Interviewer: The target is coiled-coil-helix-coiled-coil-helix domain-containing protein 7 from Opiinae, possibly one domain of it: MAKNKSEIETVRQEAILKNPCFEESEGTRKCLEKNVYDRKPCFLYFENFKRCKQFWNIVKWTRRSEGIEPELPPPDERKKIKAEFMQKLHGQ

The starting nanobody, numbered sequentially along its chain, is: QVQLQESGGGVVGPGGSLRLACAFSGRGFRRYTMAWFRQTPGEERDFVAAISGSGRDTSYGDFVEGRFTITRDNAKNTVNLQMNFLKPEDTADYYCAAIYISPSNILSMYWGQGTQVTVSS

Folding the sequences together gives this model.
């Protein structure tokens, strides 16, 4: 059980810092709770989470190859990188 | 200027094997994460496999199920995809991609022209 508001927010910020797919994992969790843990209606949430993880692994490996630290970009840089990747993958 | 050329596609029966190759032209091959994607008509490109610049790290799409192996040869500037136990569902155009993110977080992604793999029963 979460302790108080300040501690809950601290734990959340630490999770976001370490997990670039935090929002995607939360989306999956909420879908499961809404559907009484039936996975079938949540298929797209699971796929989105898997693709998120694959993408951020590629980002980390590429930054490691260049000696860039931290290997996982800080949260404020992640939105731009993800948007560029999705554009180049799907739209050109 | 980075250019990629795939080869090794073709027609095989179910359970067969193919070995795809991707030749990289340009500077800095070791900097790029190399990947394979596949695409069927009317669908988005689907992730098949990726390999880090050093070759130490690999990742595969779930549908691979241990049947494919990605490797790279940094001396020859090539990436290979060994495809075993092929199924009709593996029929697609296979694309090689080179992915790089600059220190300023500018992403570069280069694509080859694709090579067709057809698995017919």
């Amino acid at each position: 059980m979460a302790k108080n508001k300040s501690e809950i927010e601290t734990v959340r910020q630490e999770a976001i810092l370490k997990n670039p797919c935090f929002e995607e994992s939360e989306g999956t969790r909420k879908c499961l709770e809404k559907n009484v843990y039936d996975r079938k209606p949540c298929f797209l949430y699971f796929e989105n989470f898997k693709r998120c993880k694959q993408f951020w692994n590629i980002v980390k490996w590429t930054r490691r190859s260049e000696g860039i630290e931290p290997e996982l970009p800080p949260p404020d840089e992640r939105k731009k990188i993800k948007a560029e990747f999705m554009q180049k993958l799907h739209g050109q | 200027q980075v250019q990629l050329q795939e080869s090794g596609g073709g027609v095989v029966g179910p359970g067969g094997s193919l070995r795809l190759a991707c030749a990289f032209s340009g500077r800095g091959f070791r900097r790029y994460t190399m990947a394979w994607f596949r695409q069927t008509p009317g669908e988005e490109r689907d992730f098949v496999a990726a390999i880090s610049g050093s070759g130490r790290d690999t990742s595969y799409g779930d549908f691979v199920e241990g049947r494919f192996t990605i490797t790279r040869d940094n001396a020859k500037n090539t990436v290979n995809l060994q495809m075993n136990f092929l199924k009709p569902e593996d029929t697609a155009d296979y694309y090689c991609a080179a992915i790089y993110i600059s220190p300023s977080n500018i992403l570069s992604m280069y694509w080859g022209q694709g090579t067709q793999v057809t698995v017919s029963s």

Designer: All structures and outcomes here are computed, not measured.

Interviewer: Are the nanobody changes R31S and L107Y predicted to weaken binding?

Designer: Yes, they are. In the starting design, our reference, CDR1's Arg31 forms a salt bridge with target Glu66, and CDR3's Leu107 rests against target Glu84, Phe85 and Lys88. The variant has no reliable pose, so lost charge and added bulk are both only suspects.

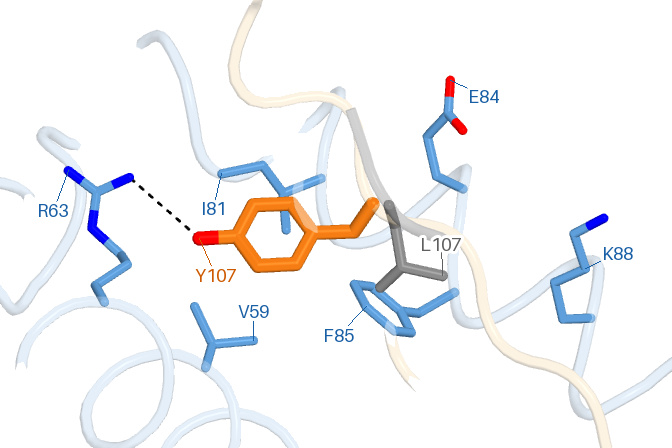
L107Y near target Glu84, Phe85 and Lys88, with the old side chain gray, the new one orange and target residues blue. Only one of the repeated predictions is pictured each time, with dashes for its possible hydrogen bonds; the text counts only contacts that most of the models share.

Interviewer: Rank R31K, A50M and Y100N together against the reference.

Designer: They look equivalent in predicted binding, so the reference stays. Lys31 keeps the charge but hardly reaches target Glu66, and Asn100 in CDR3 loses tyrosine's contact with it. Met50 in CDR2 touches target Trp61 as well as Ile58. Gains and losses may cancel.

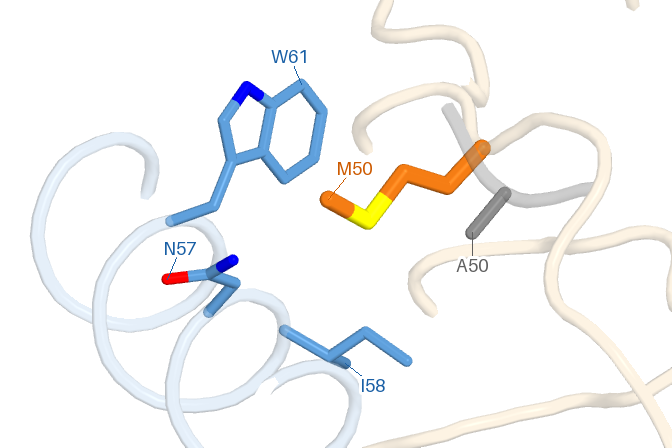
A50M with target Asn57, Ile58 and Trp61.

Interviewer: What do G53F and T58M, both in CDR2, do to the interaction?

Designer: They loosen it in the model. Phe53 meets target Ser65, where glycine had no steady contact, while Met58 only grazes target Trp61, as threonine did. A small polar serine probably offers a ring little, and the binder's Thr33 loses contact with target Ile58.

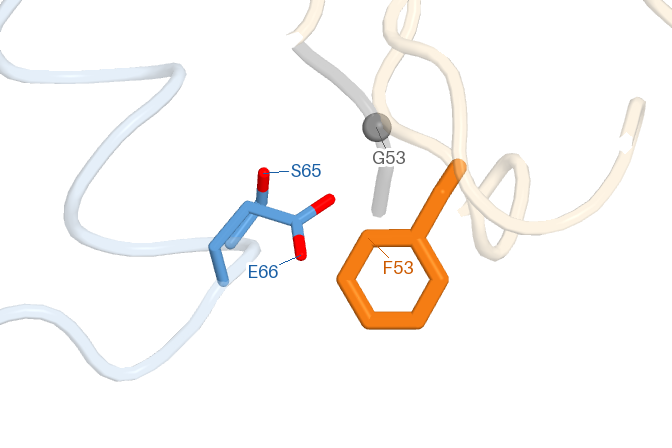
G53F with target Ser65 and Glu66.

Interviewer: What is the net effect of Y100W with P103R?

Designer: A predicted gain, making this the new reference. Trp100 keeps tyrosine's packing against target Glu66 and adds a hydrogen bond. Arg103, also in CDR3, lies against target Ile68 as proline did and bonds to the Glu66 backbone. Both supply donors to this acidic patch, so either could be responsible.

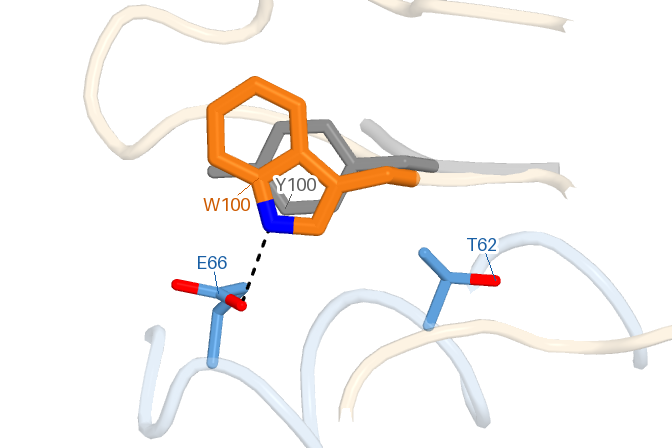
Y100W with target Thr62 and Glu66.

Interviewer: Are T58L and M109L expected to weaken binding?

Designer: No, it looks unaffected, and neither is kept. Leu58 remains at the fringe of target Trp61. In CDR3, Leu109 covers target Phe85 and Lys88 just as methionine did, one medium-sized hydrophobic side chain standing in for another.

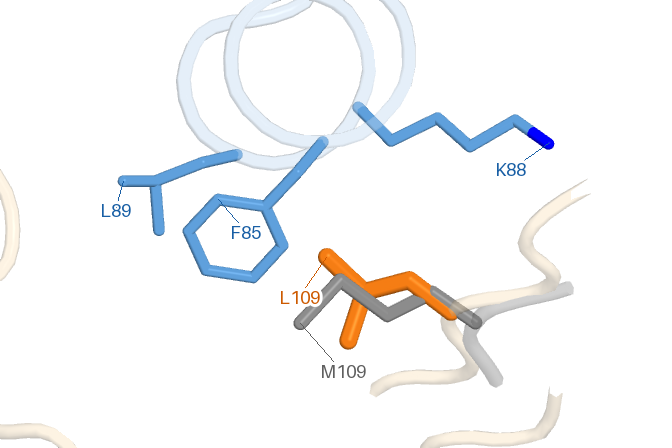
M109L with target Phe85, Lys88 and Leu89.

Interviewer: Which binds more strongly, the reference or a variant with R31Y, I51F and S52T?

Designer: The reference, by a wide predicted margin. Tyrosine removes the charge that paired with target Glu66, and the other changes add bulk in CDR2, where Ser52 sits against target Trp61 and Ile51 skims it. With no dependable pose, I can't separate their effects.

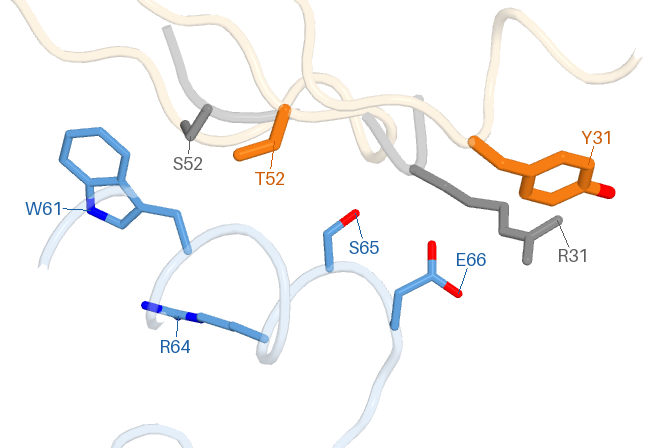
S52T and R31Y with target Trp61, Arg64, Ser65 and Glu66.

Interviewer: Say what R31L and D57P do to the interaction.

Designer: They loosen it greatly in the prediction. Leu31 touches target Ser65 instead of pairing with Glu66. Pro57 in CDR2 still meets target Trp61 but lacks aspartate's salt bridge to Arg64. Losing both charge pairs is a plausible cause, and proline may also strain the loop.

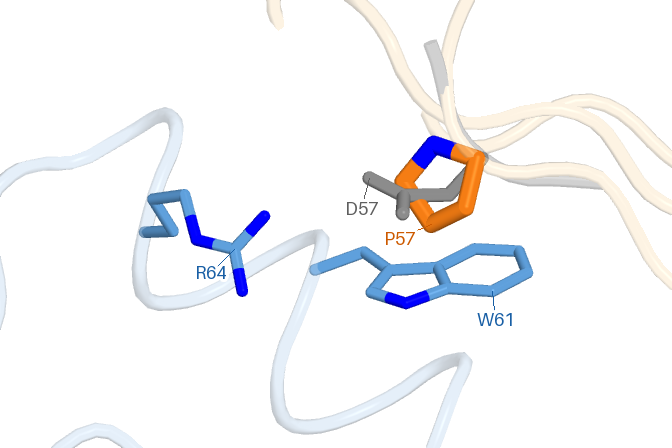
D57P with target Trp61 and Arg64.

Interviewer: What is the net effect of I99V, R103G and L107H in CDR3?

Designer: A large predicted loss, with no trustworthy pose. In the reference, Ile99 contacts target Ile58, Arg103 contacts Glu66 and Ile68, and Leu107 contacts Phe85. Shrinking two side chains and making the third polar may remove too much packing at once.

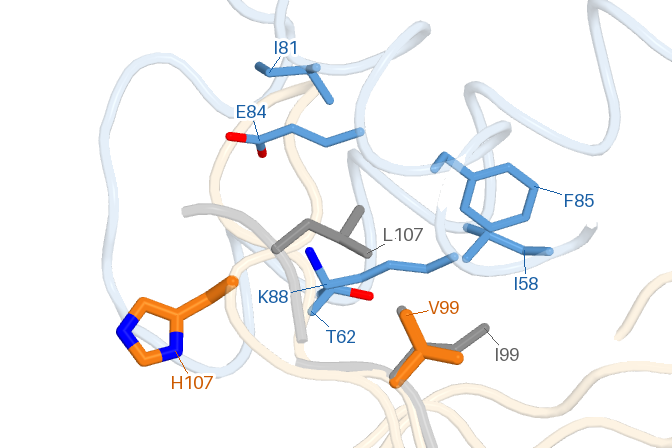
L107H and I99V, laid onto the earlier design's pose, with target Ile58, Thr62 and Phe85.

Interviewer: Do W100R, I101A and I106P weaken predicted binding?

Designer: No, they strengthen it, and all three enter the reference. Arg100 replaces a hydrogen bond to target Glu66 with a salt bridge. Ala101 still contacts target Thr62 and Arg63 despite its size. Pro106 settles against target Ile81, whereas isoleucine only brushed Glu84. Charge pairing and a closer CDR3 fit may outweigh the hydrogen bonds lost from the binder's Arg103 and Asn105.

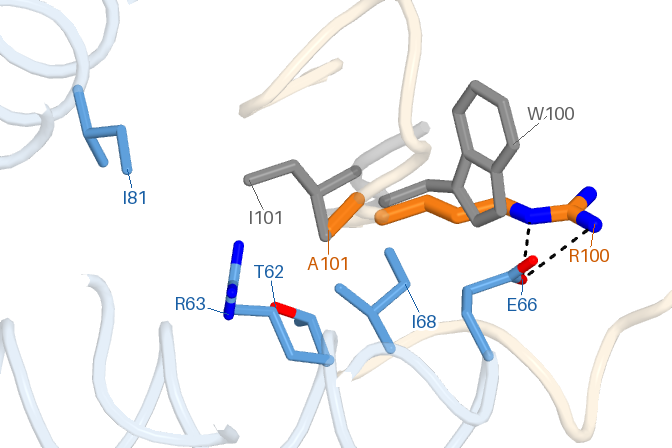
I101A and W100R with target Thr62, Arg63 and Glu66.

Interviewer: Rank A101L plus M109F against that reference.

Designer: The reference is predicted to bind more strongly. Leu101 trades target Arg63 for Val59, and Phe109 keeps methionine's partners, target Phe85 and Lys88. The binder's Pro106 comes off target Ile81, suggesting that the extra bulk displaces the loop.

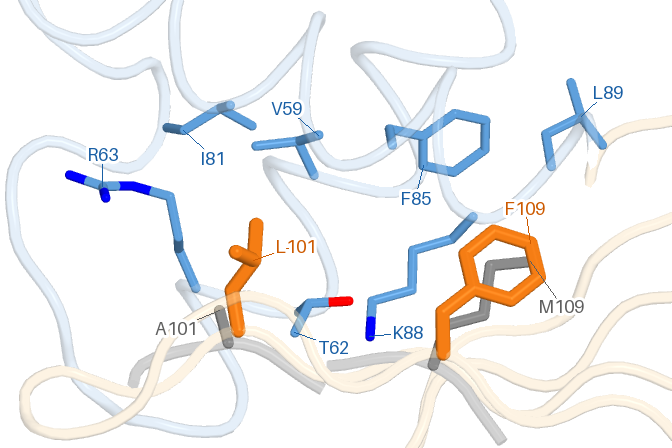
A101L and M109F with target Val59, Thr62, Arg63, Phe85 and Lys88.

Interviewer: What do T58I and I99N do to the interaction?

Designer: They loosen it sharply in the model. The binder's Ile58 remains peripheral to target Trp61. Asn99 still meets target Ile58, but a polar amide is probably a poor partner for that hydrocarbon. Framework contacts with target Leu89 and His90 also disappear.

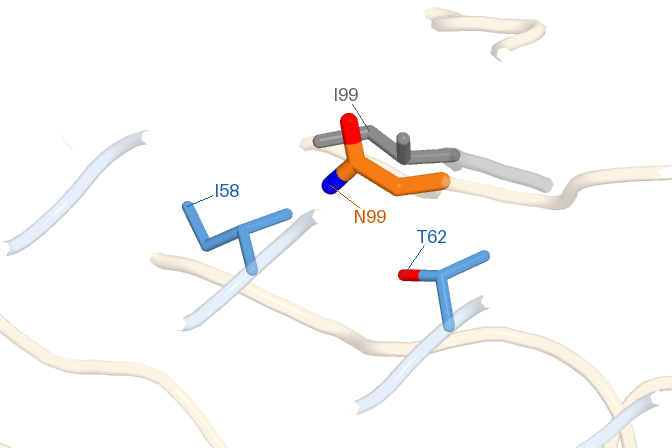
I99N with target Ile58 and Thr62.

Interviewer: What is the net effect of T33Q with T58F?

Designer: A large computed loss. Gln33 in CDR1 presses on target Trp61 and Thr62, which threonine only grazed, while Phe58 adds no real contact. The binder's Arg100 and Ala101 lose packing against target Glu66 and Arg63, respectively, so the longer glutamine may be crowding CDR3.

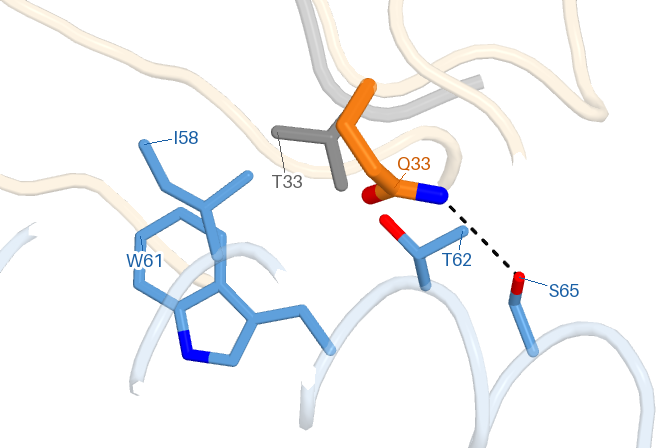
T33Q with target Ile58, Trp61 and Thr62.

Interviewer: Are R100Y and A101V predicted to weaken binding?

Designer: Yes. Tyr100 offers target Glu66 a hydrogen bond in place of the salt bridge, and Val101 retains alanine's contacts with target Thr62 and Arg63. Either the lost charge or valine's branching could matter.

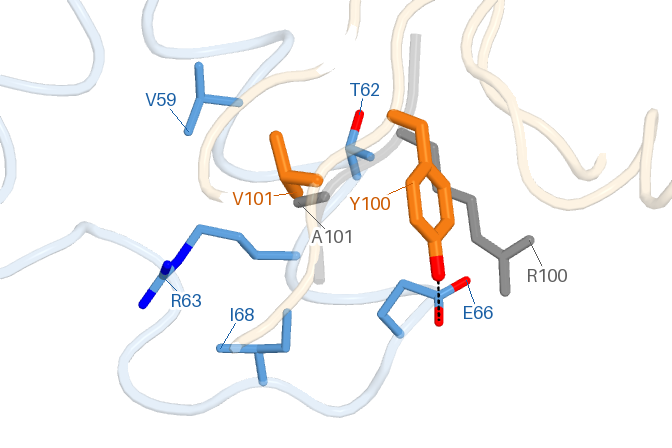
A101V and R100Y with target Thr62, Arg63 and Glu66.

Interviewer: Rank R100Y paired with D57E against the reference.

Designer: Neither is predicted to be stronger, so the reference stands. Glu57 preserves the contact with target Trp61 and the salt bridge to Arg64. Tyr100 leaves target Glu66, while the binder's Leu107 gains target Phe55 and Val59. The salt bridge at position 100 thus seems dispensable here, which casts some suspicion on valine in the previous trial.

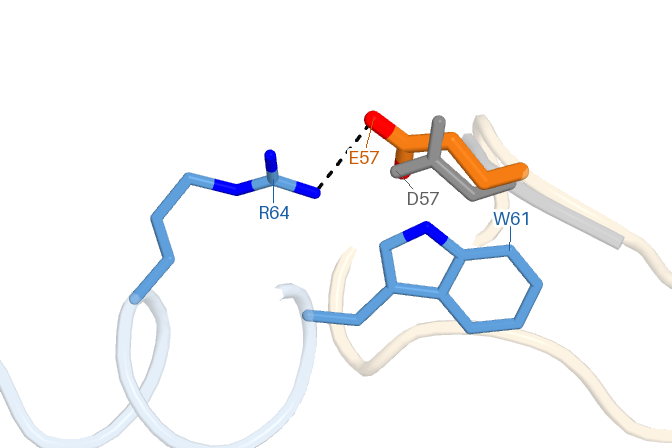
D57E with target Trp61 and Arg64.

Interviewer: Say what S59K and M109L do to the interaction.

Designer: They tighten it in the prediction, and both are kept. Lys59 in CDR2 lies against target Trp61 as serine did, despite the like charge of nearby Arg64. The pose shifts, and Leu109 now meets target Phe55, Glu84 and Phe85. In the framework, Glu43 gains a salt bridge to target Arg51, and Gln39 a hydrogen bond to target Gln92. M109L was part of an earlier neutral trial, so lysine or the combination may drive the shift.

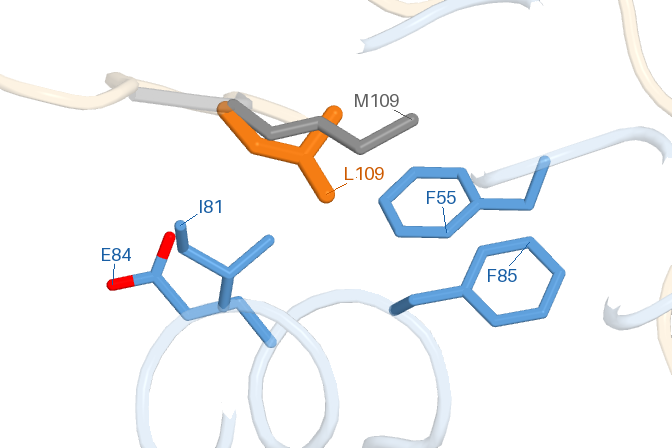
M109L, with the old binder laid onto the new pose, near target Phe55, Glu84 and Phe85.

Interviewer: What is the net effect of I51M with L107Y?

Designer: A large predicted loss. Met51 stays marginal to target Trp61, and Tyr107 keeps leucine's partners, target Val59 and Ile81. Yet hydrogen bonds to target Thr62, Gln92 and Asn48 vanish elsewhere, perhaps because the ring wedges the surfaces apart.

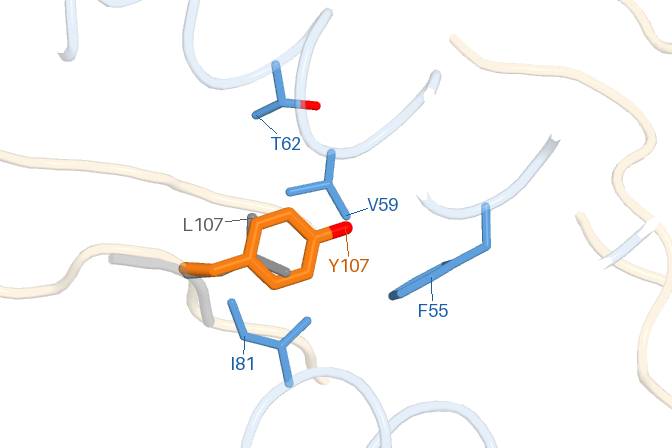
L107Y with target Phe55, Val59, Thr62 and Ile81.

Interviewer: Which design is best overall?

Designer: The one carrying S59K, Y100R, I101A, P103R, I106P and M109L, predicted to bind far better than the start: QVQLQESGGGVVGPGGSLRLACAFSGRGFRRYTMAWFRQTPGEERDFVAAISGSGRDTKYGDFVEGRFTITRDNAKNTVNLQMNFLKPEDTADYYCAAIRASRSNPLSLYWGQGTQVTVSS

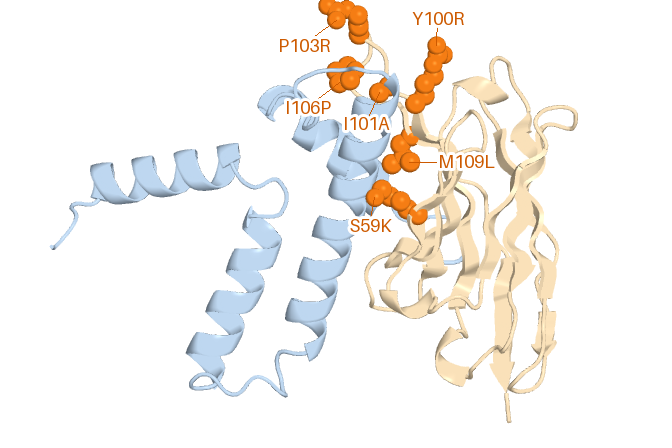
The final complex, with the target pale blue, the binder pale orange and side chains that differ from the start as orange spheres.

Interviewer: What does this target want from a binder?

Designer: The predictions favor hydrophobic cover for its helices without excess bulk. That means binder Leu107 against target Val59 and Ile81, Leu109 against Phe55 and Phe85, and Ile99, Ala101 and Pro106 around Thr62, Arg63 and Glu77. Binder Thr33, Ala50, Ser52 and Lys59 surround target Trp61. The framework contributes too, with acidic Glu43 and Asp46 pairing with target Arg51, and aromatic Phe37, Tyr95 and Trp111 covering target Phe85 and Leu89.

Positive charge at binder position 31 and an acid at 57 looked favorable before the pose shifted, as did the arginines at 100 and 103, but none holds a clear contact in the final model. Enlarging position 58 never adds real contact. Most changes came in groups, so individual blame is uncertain, but the predictions argue against rings at 107, polarity at 99, and extra bulk at 33 or 101.